Side-chain replacements in a minibinder for FlgN

The target is the flagellar export chaperone FlgN from Kistimonas: MTEPLLKTLQDGCTLLATLHTQLTRQHSALVSRQTTRLQHMASLIEKSHGLLANHTARCQDQLARLGYKTLVAWLNNPGSTLSTEAVNEARSLHREYLALALQCQQQRDTNHWLLEKQSQVCQLYVNQLNGLKRQRYNALGQRVNDRAAHKLVQS

The starting minibinder is: MSEEEREEEELERLEEEAMEIVSKIKDPIAKAAAQAVVDYYGSMGSPEALRRGIRKVRRILRRSERR

Structure prediction before any mutation:
């Protein structure tokens, strides 16, 4: 039987690699403005968030049952039953997990920033369309209508 | 008390601080990243290294709260 924490580390790396791929595809869909694809990626990423939260809880529970506060404590004193090869594999998986987790965070932050900017542009465009009935924008992007100066200050 | 014992006590204190910060993170990606950071810098066995890890984990927490 494979050591449970080793399997959990491997499962975590697989989960994060999948999530990183999904976030990379989400980035591409944002750049290309592919709305249907964005909806699909959002659904997949939401499922992966749930799986990651469950996996993190499972890892913490496994460590706690073994009497360890952290994975590093287990890696440094795994008990006499683990081979040197198994400990080295666990250290390698942990480094991969760290790299993947940081890459996911960076990609997710980039994607959120892009989404925020695209939403701001879309809202400005919607405001311009609504203004065609009562108000317009000048070359500086300021609203000009019956009450343009007051509204521009408030927005 | 020896220099080694003082360092070990400081490491234990810093580890507890780091775990408390990680416990505040709700976002699954940020929490996974923060836990991995704590584990990595904690494995170096140096209070200076773990203080660097704690600064990174605090940054991760702050980023997660802004979203």
């Amino acid at each position: 039987m494979t050591e449970p924490l080793l399997k959990t580390l491997q499962d975590g790396c697989t989960l994060l690699a999948t999530l990183h791929t999904q976030l990379t595809r989400q980035h591409s869909a944002l750049v290309s403005r592919q709305t249907t694809r964005l909806q699909h990626m959002a659904s997949l990423i939401e499922k992966s968030h749930g799986l990651l939260a469950n996996h993190t809880a499972r890892c913490q529970d496994q460590l706690a049952r073994l009497g360890y506060k952290t994975l590093v404590a287990w890696l440094n004193n795994p008990g006499s039953t683990l081979s040197t090869e198994a400990v080295n594999e666990a250290r390698s998986l942990h480094r991969e997990y760290l790299a993947l987790a940081l890459q996911c965070q960076q990609q997710r932050d980039t994607n959120h920033w892009l989404l925020e900017k695209q939403s701001q542009v879309c809202q400005l465009y919607v405001n311009q369309l609504n203004g065609l009935k009562r108000q317009r924008y000048n070359a500086l992007g300021q609203r000009v209508n019956d009450r343009a100066a007051h509204k521009l200050v408030q927005s | 008390m020896s220099e080694e014992e003082r360092e070990e006590e400081e490491l234990e204190r810093l580890e507890e601080e780091a775990m408390e910060i990680v416990s505040k993170i709700k976002d699954p990606i940020a929490k996974a990243a923060a836990q991995a950071v704590v584990d990595y810098y904690g494995s170096m066995g140096s209070p200076e290294a773990l203080r660097r890890g704690i600064r990174k984990v605090r940054r991760i927490l702050r980023r997660s709260e802004r979203r």

All structures and outcomes here are computed predictions, and none has been tested by experiment.

1. The first trial is I29R, and the predicted verdict is a greatly impaired binder. In the incumbent, at this point the starting design, I29 of helix 2 nestles among target L19, H49, C104, Q105 and R108. With arginine there, the binder cannot be placed reliably. A long, charged side chain probably suits neither the space in this partly hydrophobic site nor the neighboring charge of target R108.

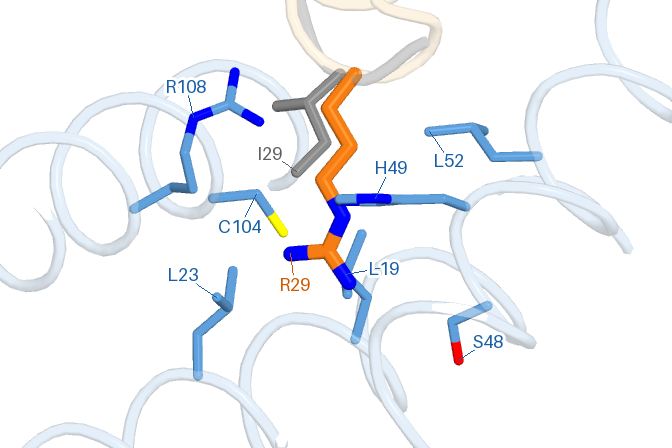
I29R laid onto the earlier design's pose near target L19, H49, C104 and R108, with the old side chain gray, the new one orange and target residues blue. These views use one predicted model apiece and draw its polar contacts as dashes; only those that persist from model to model count as bonds in the text.

2. The binder bearing I60V is predicted to hold the target far less well than the incumbent. I60, on helix 3, rests against target Q105, whereas valine, one carbon smaller, only grazes it. Binder R67 also loses its contact with target H112. The reach of isoleucine may help seat this end of the binder.

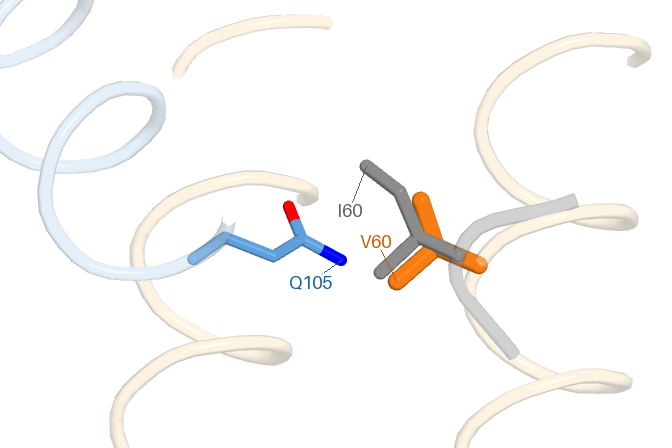
I60V beside target Q105.

3. Set against the incumbent, the M19D variant is far inferior in predicted binding. Binder M19, on helix 1, only brushes target loop residues K69 and T70, and aspartate does the same, forming no salt bridge with the lysine. The contacts do not explain so large a loss.

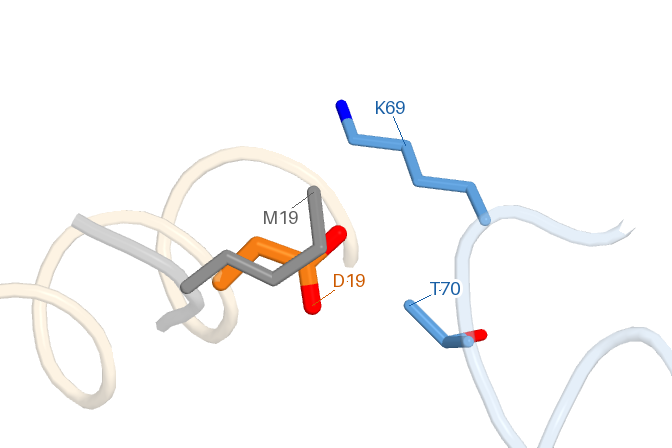
M19D near target K69 and T70.

4. Introducing A32F severely impairs predicted binding. A32, on helix 2, lies against target L52 and Y97, and the phenylalanine variant has no dependable docked position. Although those neighbors could welcome a hydrophobic group, the helix probably approaches them so closely that a methyl fits and a ring does not.

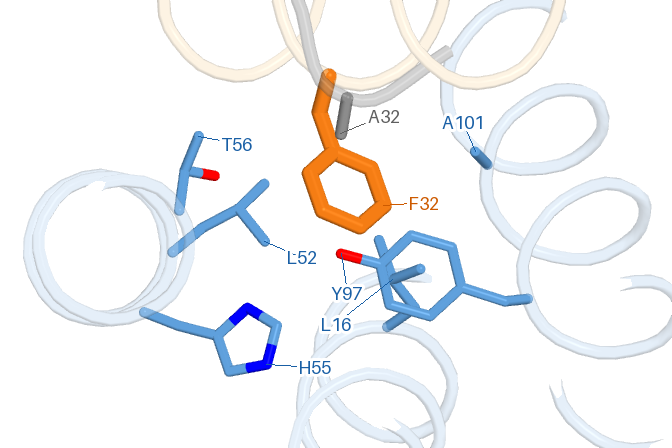
A32F with target L52, T56, Y97 and A101.

5. After R63Y, predicted binding deteriorates sharply. R63, on helix 3, makes only glancing contact with target Q105 and D109, while tyrosine settles against D109. Closer contact is not necessarily better contact: an aromatic ring is a poor partner for a carboxylate, and losing the positive charge beside it may be the cost.

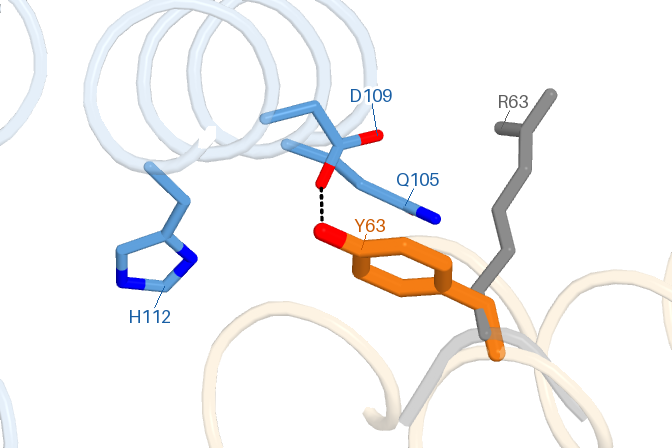
R63Y near target Q105, D109 and H112.

6. For M19S, the predicted verdict is a binder about equivalent to the incumbent, which stays. Serine gives up methionine's faint touch on target K69 and T70. Elsewhere, binder A36 and G42 gain backbone hydrogen bonds to target H94 and N76, and binder D39 meets target L71, while binder P28 and S43 lose target A53 and V72. Methionine thus seems dispensable, suggesting that the M19D penalty comes from something particular to aspartate, perhaps its charge.

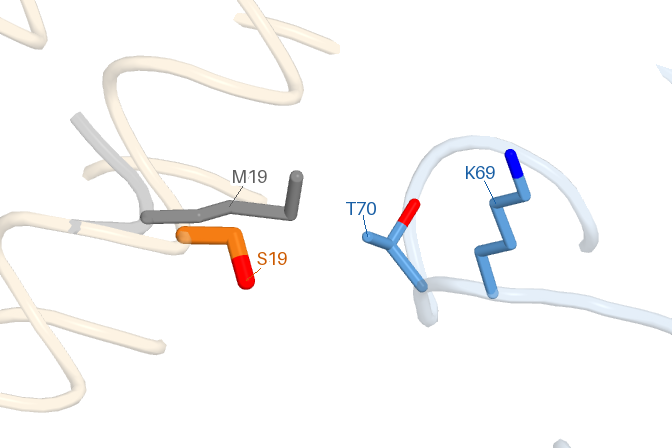
M19S near target K69 and T70.

7. The binder bearing V37L is predicted to grip the target better than the incumbent. V37, on helix 2, hardly reaches target L98 and L102, but the longer leucine makes firm contact with L98. It probably fills a small hydrophobic gap, and leucine also tends to suit a helix better than valine does. V37L is carried forward in the new incumbent.

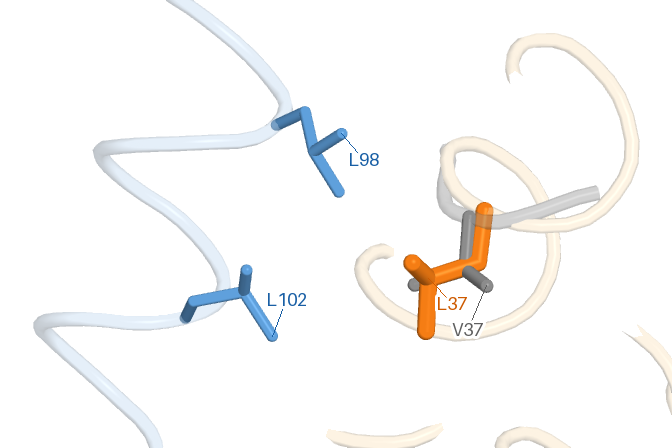
V37L beside target L98 and L102.

8. Compared with that incumbent, the R67Q variant is about level in predicted binding and is not kept. R67, the binder's last residue, lies against target H112 but brings its positive charge close to target R108. Glutamine removes that charge, yet loses H112 and only skims target R108 and D109. Relief of repulsion and loss of contact may cancel.

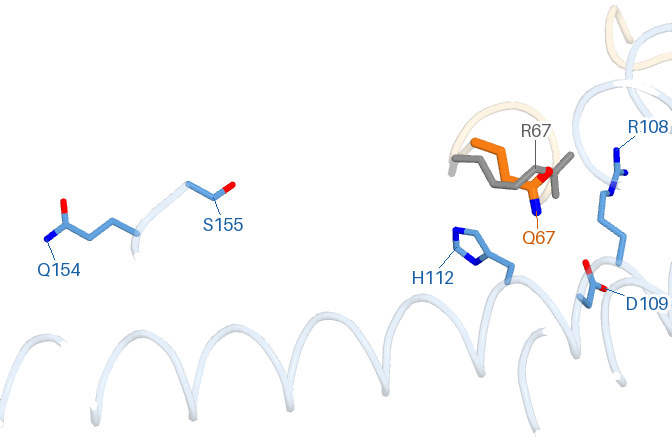
R67Q near target R108, D109 and H112.

9. Introducing R67T has no clear effect on predicted binding, so the incumbent stands. The short, polar threonine avoids the like-charge pairing with target R108, but it gives up target H112 and finds no lasting partner. As with glutamine, removing the charge does not seem enough by itself.

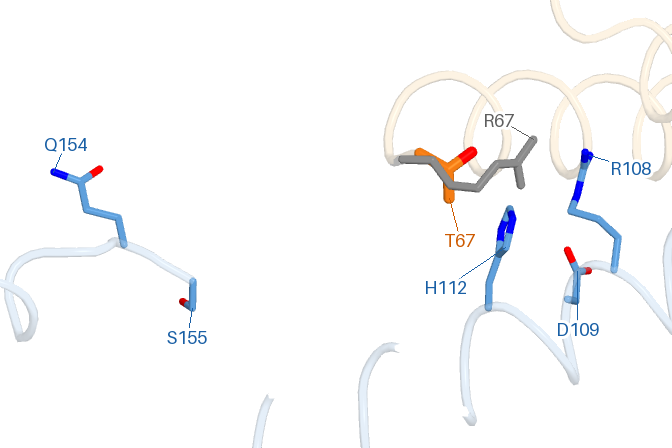
R67T near target R108, D109 and H112.

10. After R63K, predicted binding remains comparable, and arginine is retained. In the present incumbent, R63 forms a salt bridge with target D109, and lysine preserves it. Taken with the tyrosine result, this suggests that the position needs a flexible, positively charged side chain more than it needs arginine specifically.

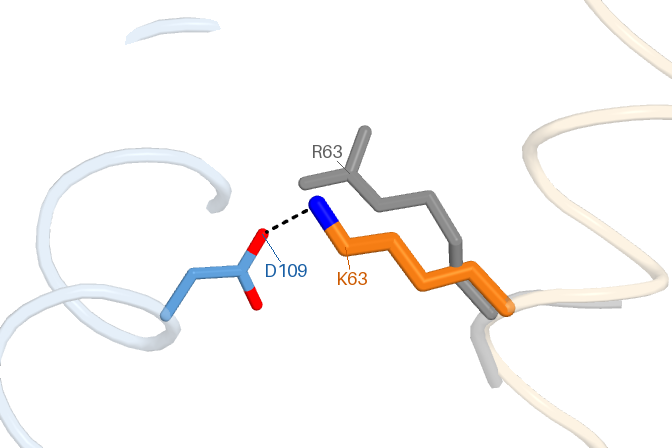
R63K beside target D109.

11. For R67L, the predicted verdict is an improved binder. Leucine keeps arginine's contact with target H112 and lies against target R108 without presenting a like charge. Glutamine and threonine also removed the charge, so the gain probably depends on nonpolar contact with the histidine ring and the aliphatic stem of R108. The new incumbent carries V37L/R67L.

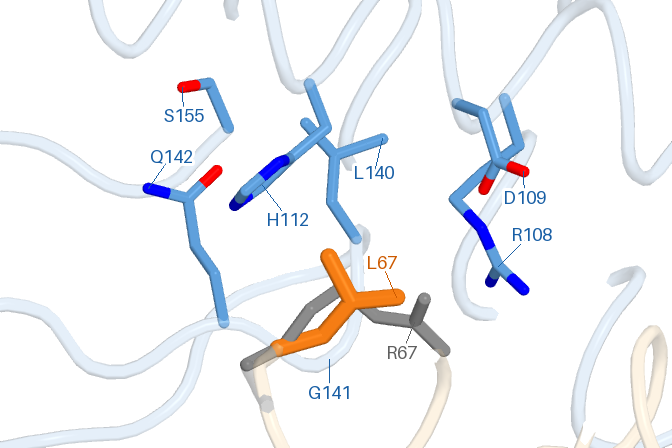
R67L with target R108, D109 and H112.

12. The binder bearing A32R is predicted to bind far worse than the incumbent. Alanine's close fit against target L52 and Y97 gives way to a complex whose arrangement is uncertain. Since a flexible, charged side chain fares as badly as the aromatic one, lack of room is the simplest explanation for both.

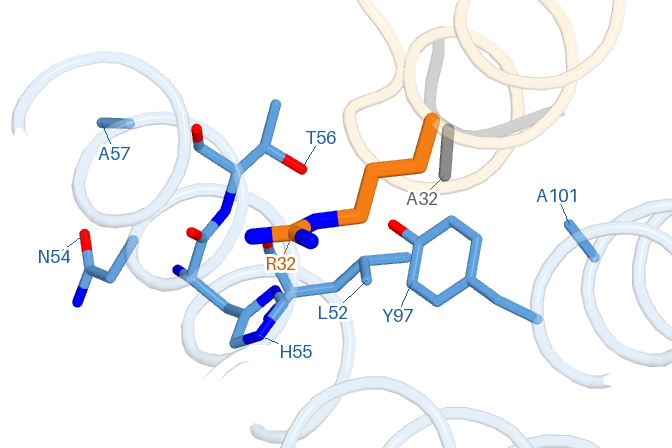
A32R laid onto the earlier design's pose near target L52, T56, Y97 and A101.

13. Set against the incumbent, the I29Y variant is far inferior in predicted binding. Isoleucine fits among target L19, H49, C104, Q105 and R108, but tyrosine, like arginine, leaves the binder without a trustworthy placement. Tyrosine is uncharged, so repulsion cannot account for both results. The site more likely requires a compact, nonpolar shape.

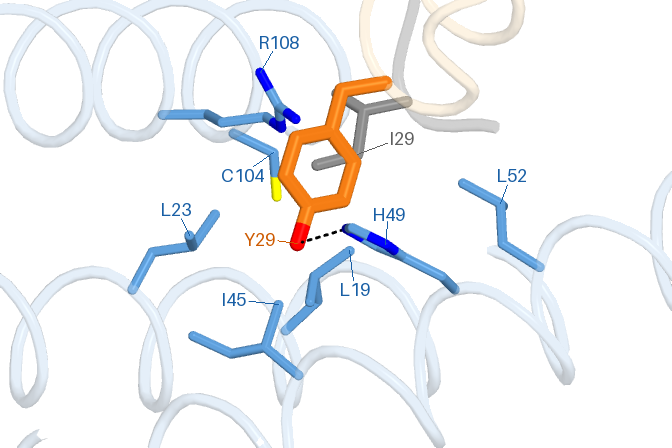
I29Y with target L19, H49, C104 and R108.

14. Introducing L37F greatly impairs predicted binding. Phenylalanine trades leucine's contact with target L98 for one with L102, and the distant binder L67 loses its hold on target R108. The ring may be too bulky for the gap and disturb how the binder sits. Valine appears to underfill this space and phenylalanine to overfill it.

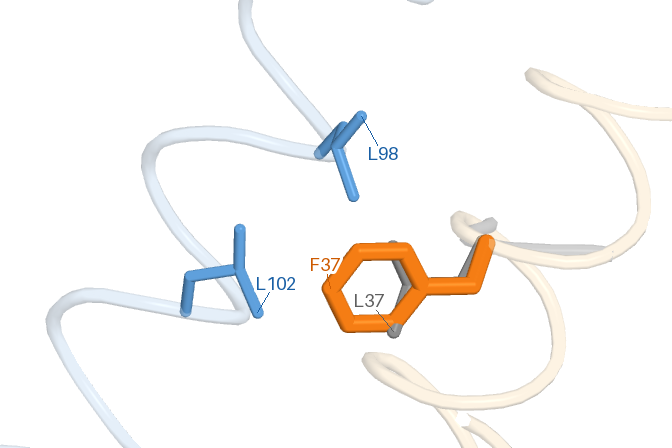
L37F beside target L98 and L102.

15. After S43K, predicted binding deteriorates steeply. S43, on helix 2, touches target V72. Lysine keeps that contact but brings a positive charge near target R91. Repulsion is the likely cause, though the extra bulk could contribute.

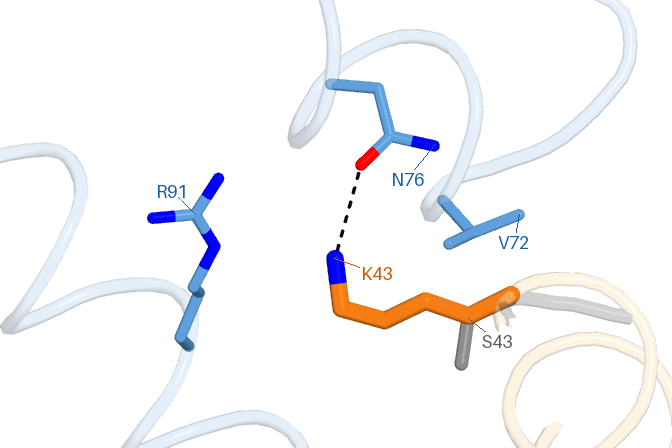
S43K near target V72, N76 and R91.

16. For G42L, the predicted verdict is an improved binder. G42, on helix 2, has no persistent contact with the target, whereas leucine reaches target T70 and V72. Binder A36 also gains a backbone hydrogen bond to target H94. Leucine probably helps by covering nonpolar surface, and replacing glycine may steady the helix too. G42L is carried forward.

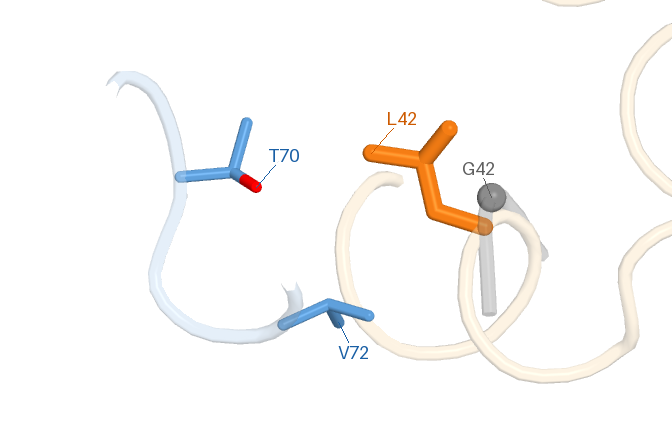
G42L beside target T70 and V72.

The best design overall is V37L/G42L/R67L, whose interface is modelled with confidence and whose predicted binding is far better than that of the starting design: MSEEEREEEELERLEEEAMEIVSKIKDPIAKAAAQALVDYYLSMGSPEALRRGIRKVRRILRRSERL

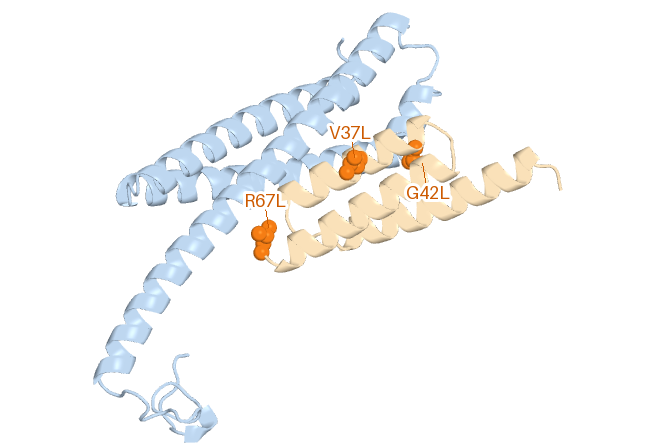
The whole final complex, with the target pale blue, the binder pale orange and the side chains that differ from the start shown as orange spheres.

For this target, the predictions favor a closely fitted, largely nonpolar face on binder helix 2. Its most sensitive positions include I29, a compact hydrophobic residue in the site around target L19, H49 and C104, and A32, which appears to need a very small side chain against target L52 and Y97. Binder P28, A33, A36, D39 and Y40 extend this face, and binder D27 forms a salt bridge with target R108, though none of these was varied.

Around that core, the predictions favor leucine at binder positions 37, 42 and 67, meeting target L98, T70 and V72, and R108 and H112, respectively. On helix 3, they favor isoleucine over valine at 60, against target Q105, and arginine or lysine at 63, opposite target D109. They argue against large side chains at binder positions 29 and 32, aromatic rings at 37 and 63, lysine at 43 near target R91, and aspartate at 19, where serine is tolerated.